Side-chain swaps in a nanobody against a Rhizobium DUF3572 family protein

A largely helical protein surface poses a mixed chemical problem: a binder has to cover its hydrophobic side chains without leaving nearby charges and backbone groups short of partners. The site on this target, a DUF3572 family protein from Rhizobium, set leucine, phenylalanine and valine among glycines, glutamines and charged residues.

Target sequence: MKNRDIPPGAEETAVAVLGWLANEPDMLSRFLALSGVQPGQLREAVNDPGFLAGMLEFLMQHEPTLMAFCAATETKPETVVSAHQQYVRPSLDSGEY

Starting nanobody: QVQLVESGGGVVQPGRSLRLSCAASGFTIRYSPMGWYRQAPGKQRELVASIFSSSGYTNYADSVKGRFTISRDNSKNTMYLQMNSLKPEDTAVYYCAKAEDIGGVVEYYWGQGTQVTVSS

Computed backbone of the complex, before any changes:
């Protein structure tokens, strides 16, 4: 984690979303198209907290998508919102915050 | 109504720089997936650079990585492409685009394009 301190629960949530998307090929394809990330770039992209923030936003901006993830993984929607907040904190790239 | 207007193209020598602008109206670029694409004669349109989400995550085609920088100025609702170390193979019409998920299908809104020509 380069100069960024993501709480373990937020990271666990992001990993869960990645795992869920990996098994949802239509949804993954739409997310990659929206992000501009090619499939061959995905492995590198998932190491970037900014990309993970965008992934969480993808779920949060489309309620049926968010509810599908939550139902499939027994996750509460507020857990996703909380994880996103941890990823978009101001000054995340510059400090020990 | 979504409108995208590109500007900043021109004819330059190899090794020079250009900055493209994309003025957007009808939506807020801060929350929209946006990108620069290019199409050379006889080739398919290809993604050059993208900027995505409120975090401003950026991605680049391998052929331009390290030379091109995408950015946005949310207060002016304008996206930019700084193109450094231009090569003849960068010659193309450059388009800005907004991507949107409509009914499970990603749709694109395109500008009219701006010509970039890199030649000696």
């Amino acid at each position: 984690m380069k100069n960024r301190d993501i709480p373990p629960g937020a990271e666990e949530t992001a990993v869960a979303v990645l795992g869920w998307l990996a098994n949802e090929p239509d949804m993954l394809s739409r997310f990659l198209a929206l992000s501009g990330v090619q499939p061959g770039q995905l492995r590198e992209a998932v190491n970037d907290p900014g990309f993970l923030a965008g992934m969480l936003e993808f779920l949060m901006q489309h309620e049926p998508t968010l509810m599908a993830f939550c139902a499939a993984t027994e996750t509460k929607p507020e857990t996703v919102v909380s994880a996103h907040q941890q990823y978009v904190r101001p000054s995340l790239d510059s400090g020990e915050y | 109504q979504v409108q995208l207007v590109e500007s900043g193209g021109g004819v330059v020598q190899p090794g020079r720089s250009l900055r493209l602008s994309c003025a957007a109206s009808g939506f807020t670029i801060r929350y929209s997936p946006m990108g620069w694409y290019r199409q050379a004669p006889g080739k398919q349109r290809e993604l050059v650079a993208s900027i995505f989400s409120s975090s401003g995550y950026t991605n680049y085609a391998d052929s331009v990585k390290g030379r091109f920088t995408i950015s946005r100025d949310n207060s002016k609702n304008t996206m930019y492409l700084q193109m450094n170390s231009l090569k003849p193979e960068d010659t193309a019409v450059y388009y800005c685009a907004k991507a949107e998920d409509i009914g499970g299908v990603v749709e694109y809104y395109w500008g009219q394009g701006t010509q970039v020509t890199v030649s000696s």

All structures and binding changes below were computed, and none was confirmed by measurement. Residues are numbered sequentially along each chain, without an antibody numbering scheme. Each mutant was made from, and compared with, the working design, meaning the best one up to that point.

S54Q, in CDR2, left the binder's predicted hold on the target about as it was. The serine had hydrogen-bonded to target E57 through both backbone and side chain, whereas glutamine only grazed it. A new contact between binder Y57 and target V37 may have offset the loss. The swap was not kept.

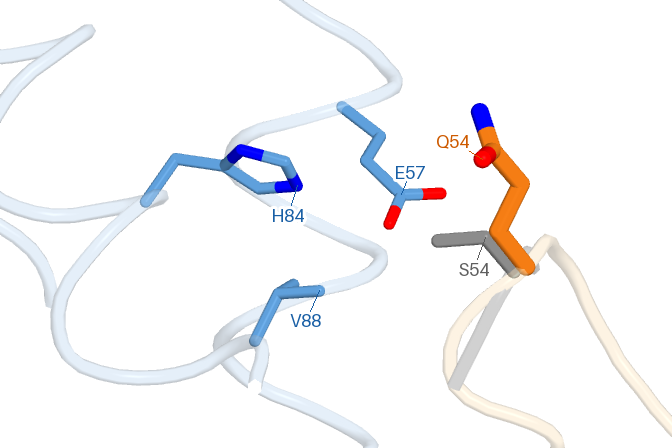
S54Q near target E57, H84 and V88, with the old side chain in gray, the new one in orange and target residues in blue. Throughout, dashed lines are the polar contacts of just the one model drawn; the text follows the consensus of the predictions, so the two can differ.

The S50Y/V106F mutant was predicted to bind far worse. In CDR2, S50 had hydrogen-bonded to the backbone of target S35, and in CDR3, V106 had rested against target R30, A33 and L34. The mutant could not be placed reliably on the target. Crowding by an aromatic ring was plausible, but neither swap could be singled out.

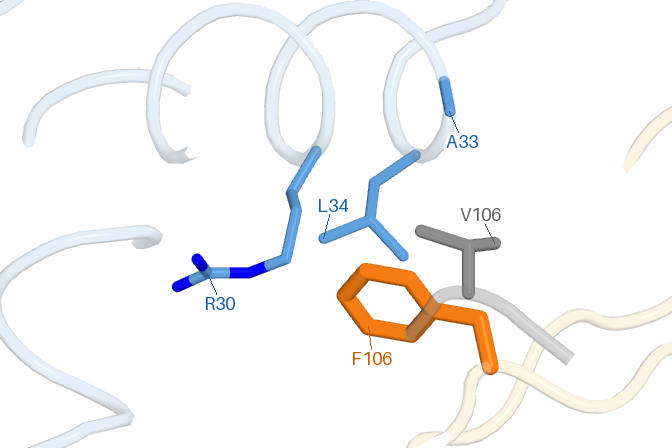
V106F, laid onto the earlier design's pose, with target R30, A33 and L34.

Introduced into CDR3, D101E/V106I gave a computed affinity that was roughly conserved. The longer acid retained the salt bridge to target R30 but lost touch with L34, while isoleucine still met target R30 and L34 but no longer A33. The added carbons found no new partners, and the working design stayed unchanged.

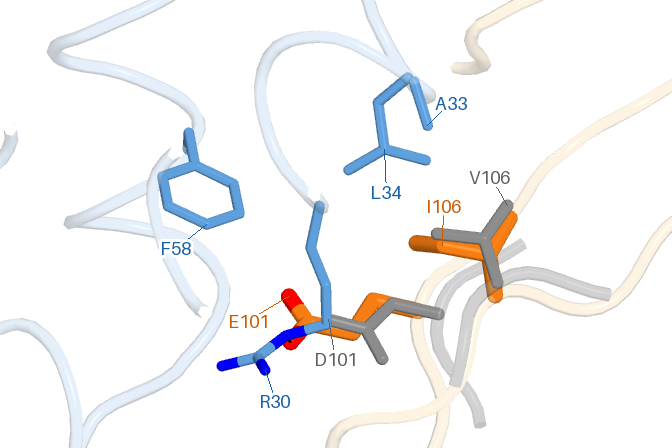
D101E/V106I with target R30, A33, L34 and F58.

P33R, in CDR1, loosened the predicted hold. Arginine lay against target L34 as proline had, and binder V106 lost its contact with target A33. The swap brought a charge next to a hydrophobic side chain without forming a salt bridge, which probably made it a poor trade.

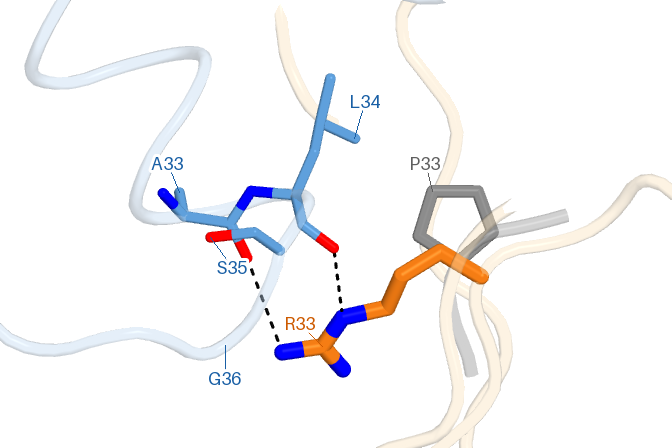
P33R with target A33, L34, S35 and G36.

The D101E mutant bound about as well in the model and was set aside. On its own, glutamate again preserved the salt bridge to target R30 and gave up target L34. This suggested that the charge pair tolerated either length of acid.

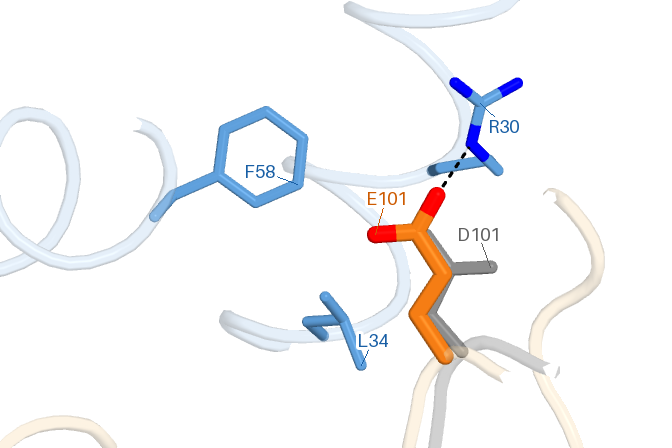
D101E with target R30, L34 and F58.

Placed in CDR2, S53I compromised the predicted affinity. Serine had sat at the edge of contact with target G50, G54 and E57. Isoleucine pressed against E57, and binder Y57 picked up target V37. A bulky, branched side chain may have been awkward beside a carboxylate that favors water or polar partners.

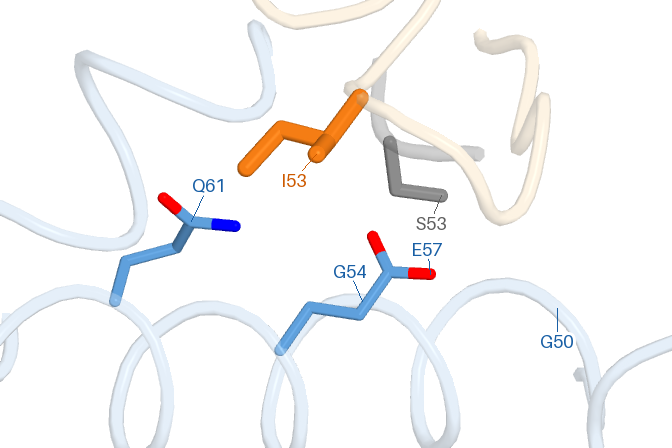
S53I with target G50, G54, E57 and Q61.

S54A/Y57F, both in CDR2, left the modelled hold essentially unchanged and was not carried forward. Alanine kept only the backbone hydrogen bond to target E57, and binder S55 lost its bond to the backbone of target G50. Phenylalanine covered target D48, G50 and F51 as tyrosine had, and added V37. Neither of the removed hydroxyls seemed essential, although gains and losses could have cancelled.

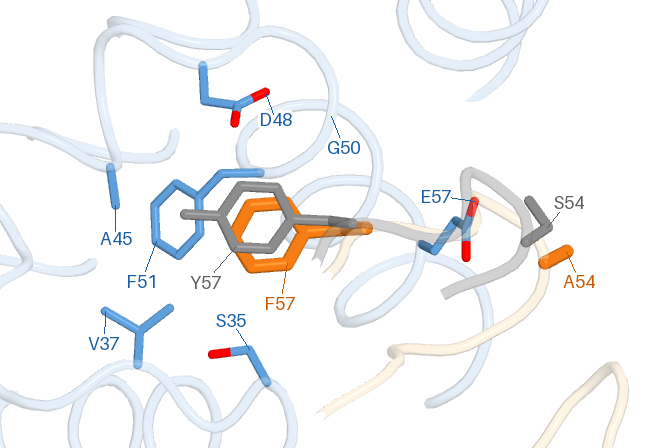
S54A/Y57F with target V37, D48, G50, F51 and E57.

The N59D mutant was expected to bind far worse. This CDR2 asparagine had hydrogen-bonded to target Q41 and the backbone of G36 while leaning on V37. Aspartate hardly engaged any of them, and a new bond from binder D62 to target Q41 did not make up for it. Aspartate has nearly the same shape, so the likely causes were the loss of the amide's hydrogen-bond donor and the cost of placing a charge there.

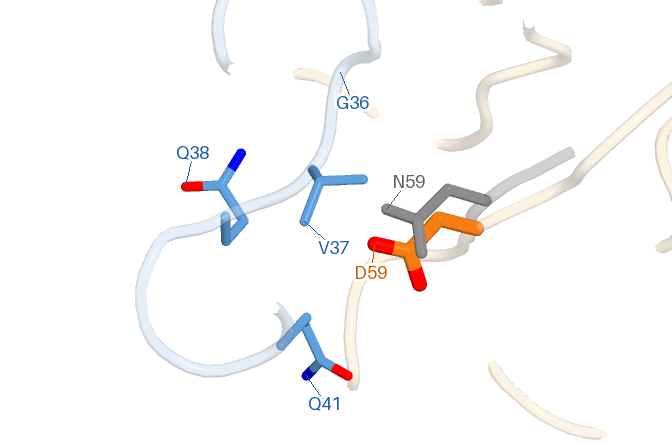
N59D with target G36, V37, Q38 and Q41.

Introduced together, P33W/Y57F gave an improved predicted affinity and became the working design. Where proline had reached only target L34, tryptophan spread across F31, L34, S35 and F58 and hydrogen-bonded to Q61. An indole suits such a patch, offering a broad nonpolar face and an NH for the polar rim. Binder A99 gained target L34 and binder Y108 bonded to the backbone of target A33, while binder F52 lost target F31. F57 simply retained the tyrosine's contacts, which pointed toward W33, though this pair alone could not assign the credit.

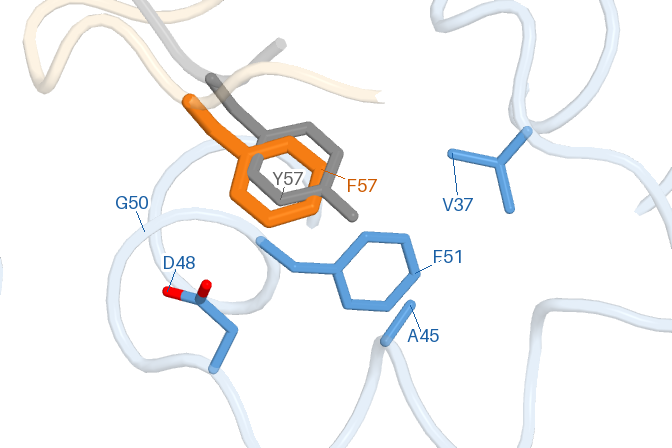
Y57F with target V37, A45, D48, G50 and F51.

S55L, in CDR2, tightened the computed hold and was carried forward. Serine's hydrogen bond to the backbone of target G50 gave way to nonpolar contact with G50, A53 and V88, and binder S53 took over the bond to that backbone. Binder W33 also settled against target Q61, and binder F57 against target A45. Leucine apparently buried more hydrophobic surface while a neighbor met the polar need.

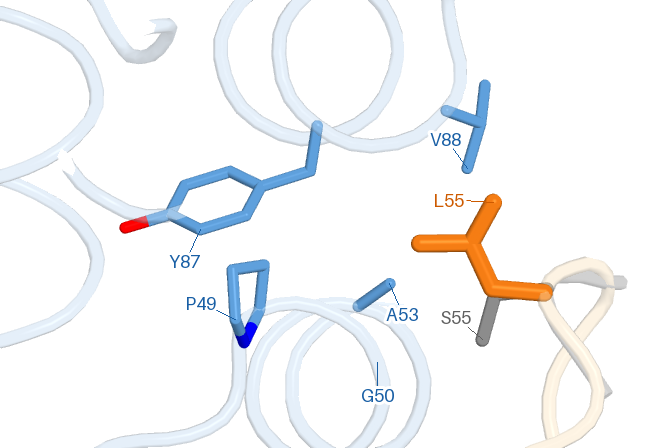
S55L with target P49, G50, A53, Y87 and V88.

The N59Y/E100W mutant was predicted to bind far worse, and no dependable model of its complex emerged. Binder E100, in CDR3, had only brushed target L34, whereas N59 had engaged target G36, V37 and Q41. Losing that amide was a reasonable suspect given N59D, but the tryptophan could have contributed.

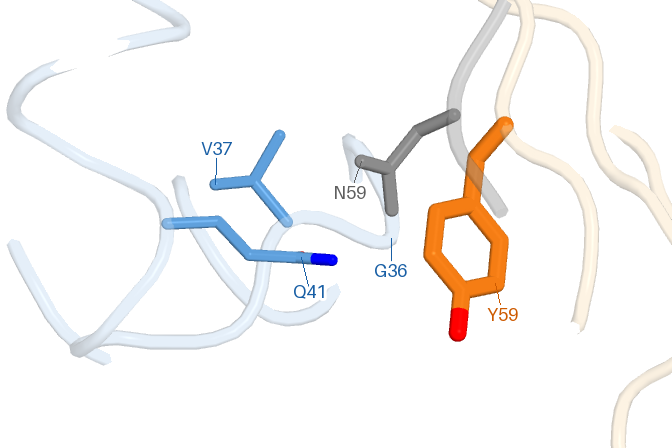
N59Y with target G36, V37 and Q41.

With W33L/N59W, the computed affinity was severely compromised. The binder's placement was again too uncertain for new contacts to be read. The pair removed both the indole lying over target F31, L34 and F58 and the amide bonded to target G36 and Q41, and their effects could not be separated.

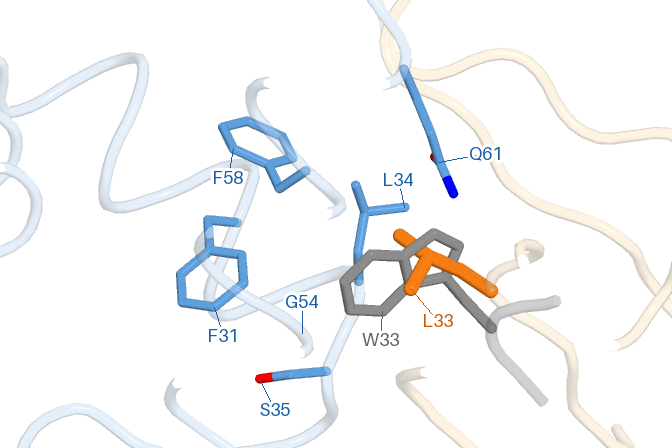
W33L, from the double mutant, with target F31, L34, S35, G54, F58 and Q61.

W33L alone left the predicted hold far looser. Leucine touched only target L34, giving up F31, S35, G54, F58 and Q61, including the hydrogen bond. Binder F52 and F57 shifted partners, and binder N59 lost target V37. This swap isolated the tryptophan's importance and suggested that hydrophobicity was insufficient without the ring's reach or its donor.

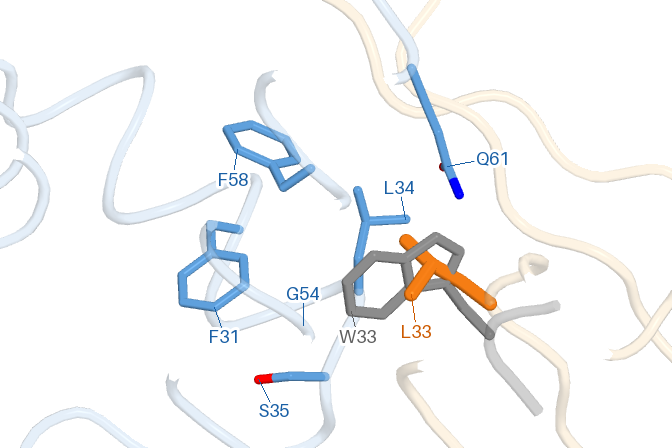
W33L with target F31, L34, S35, G54, F58 and Q61.

The I29F/W33P mutant bound far worse in the model. Binder position 29, in CDR1, made no lasting contact with the target as either residue. The restored proline met only target L34, and binder A99 lost its own contact there. The shrunken footprint resembled that of W33L, although an effect of F29 on the loop could not be excluded.

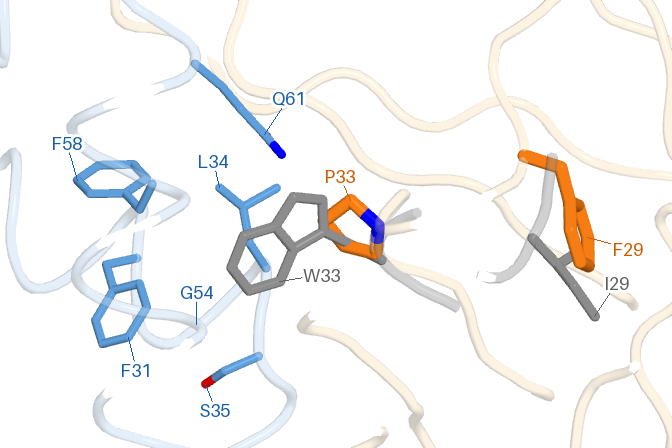
I29F/W33P with target F31, L34, S35, G54, F58 and Q61.

Introduced into the binder, W33N/E100F sharply reduced the expected affinity. Asparagine reached only target L34, which phenylalanine at 100 skimmed just as glutamate had. Binder Y108 also lost its bond to the backbone of target A33. Asparagine can donate a hydrogen bond, but it was presumably too short to replace the one from tryptophan to target Q61.

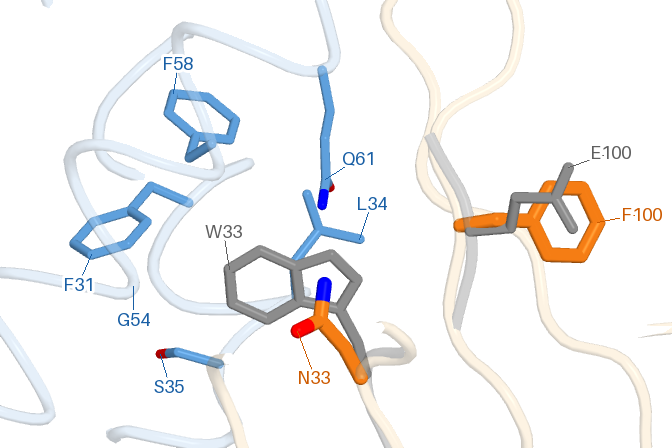
W33N/E100F with target F31, L34, S35, G54, F58 and Q61.

Y31R/S53Y weakened the modelled hold. In CDR1, Y31 had lightly touched target Q61, and arginine found no steady partner. Tyrosine at 53 lay against target E57 and bonded to Q61, but the serine's bond to the backbone of target G50 disappeared, as did the contact of binder W33 with target F31. Together with S53I, this hinted that bulk at 53 was unwelcome, though R31 may have shared the blame.

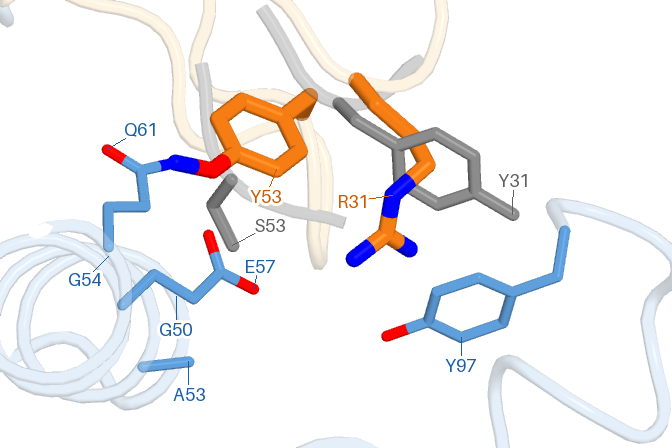
Y31R/S53Y with target G50, A53, G54, E57 and Q61.

The S54Q/F57Y mutant was predicted to bind better and became the working design. Glutamine kept the backbone hydrogen bond to target E57 and lay against that residue in place of serine's side-chain bond. Tyrosine retained target A45, D48, G50 and F51. Elsewhere, binder L55 reached target P49, and the backbone of binder G104 bonded to target H62. S54Q had been neutral in the starting design, so the gain may have depended on the swaps adopted since, on the returning tyrosine, or on both.

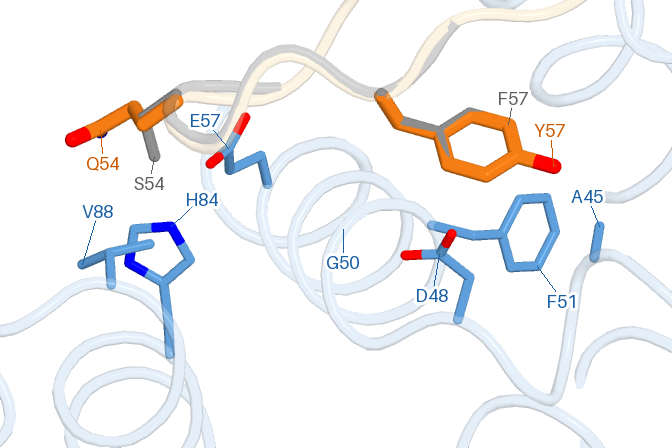
S54Q/F57Y with target A45, D48, G50, F51 and E57.

Placed in CDR3, G103L roughly conserved the computed affinity and was not kept. Leucine, like glycine, made only glancing contact with target H62. The contacts of binder L55 with target P49 and of binder G104 with target H62 were lost at little apparent cost, so they were unlikely to explain the preceding gain by themselves.

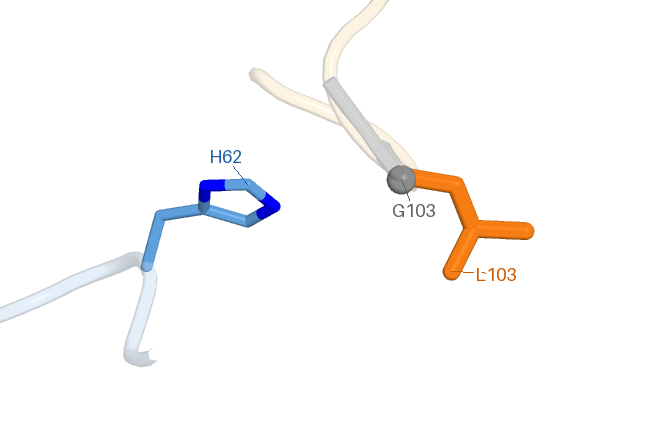
G103L with target H62.

The best design overall carried P33W/S54Q/S55L, with position 57 back at its original tyrosine, and was predicted to bind far better than the starting nanobody. Its interface was modelled with confidence.

Final sequence: QVQLVESGGGVVQPGRSLRLSCAASGFTIRYSWMGWYRQAPGKQRELVASIFSQLGYTNYADSVKGRFTISRDNSKNTMYLQMNSLKPEDTAVYYCAKAEDIGGVVEYYWGQGTQVTVSS

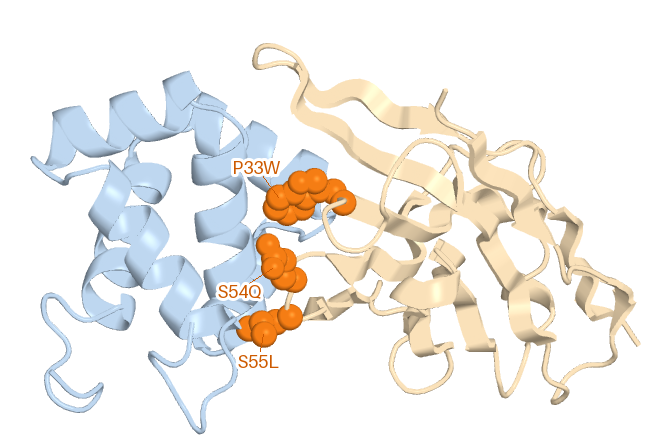
The whole final complex, with the target in pale blue, the binder in pale orange and the P33W/S54Q/S55L side chains as orange spheres.

The predictions favored a binder built around tryptophan at 33 and asparagine at 59. The indole covered the target's F31, L34 and F58 patch and bonded to Q61, while the neutral amide paired with target Q41 and the backbone of G36. In the rest of CDR2, they favored small polar serines at 50 and 53 facing target backbone, and leucine at 55 against target A53 and V88. An aromatic ring at 57, either tyrosine or phenylalanine, suited target G50 and F51. Binder F52 also sat in the interface but was never varied. Position 54 was more permissive, with glutamine beside target E57 in the best combination, and either acid at 101 paired with target R30.

The same predictions argued against shrinking the binder's W33, putting arginine there, replacing N59 with an acid, or adding bulk at 53. Aromatic swaps at 50, 59, 100 and 106 appeared only in pairs that fared very poorly, so they warranted caution without being individually to blame. Added size was favored mainly where it reached more of the target's nonpolar surface and left nearby polar groups with partners.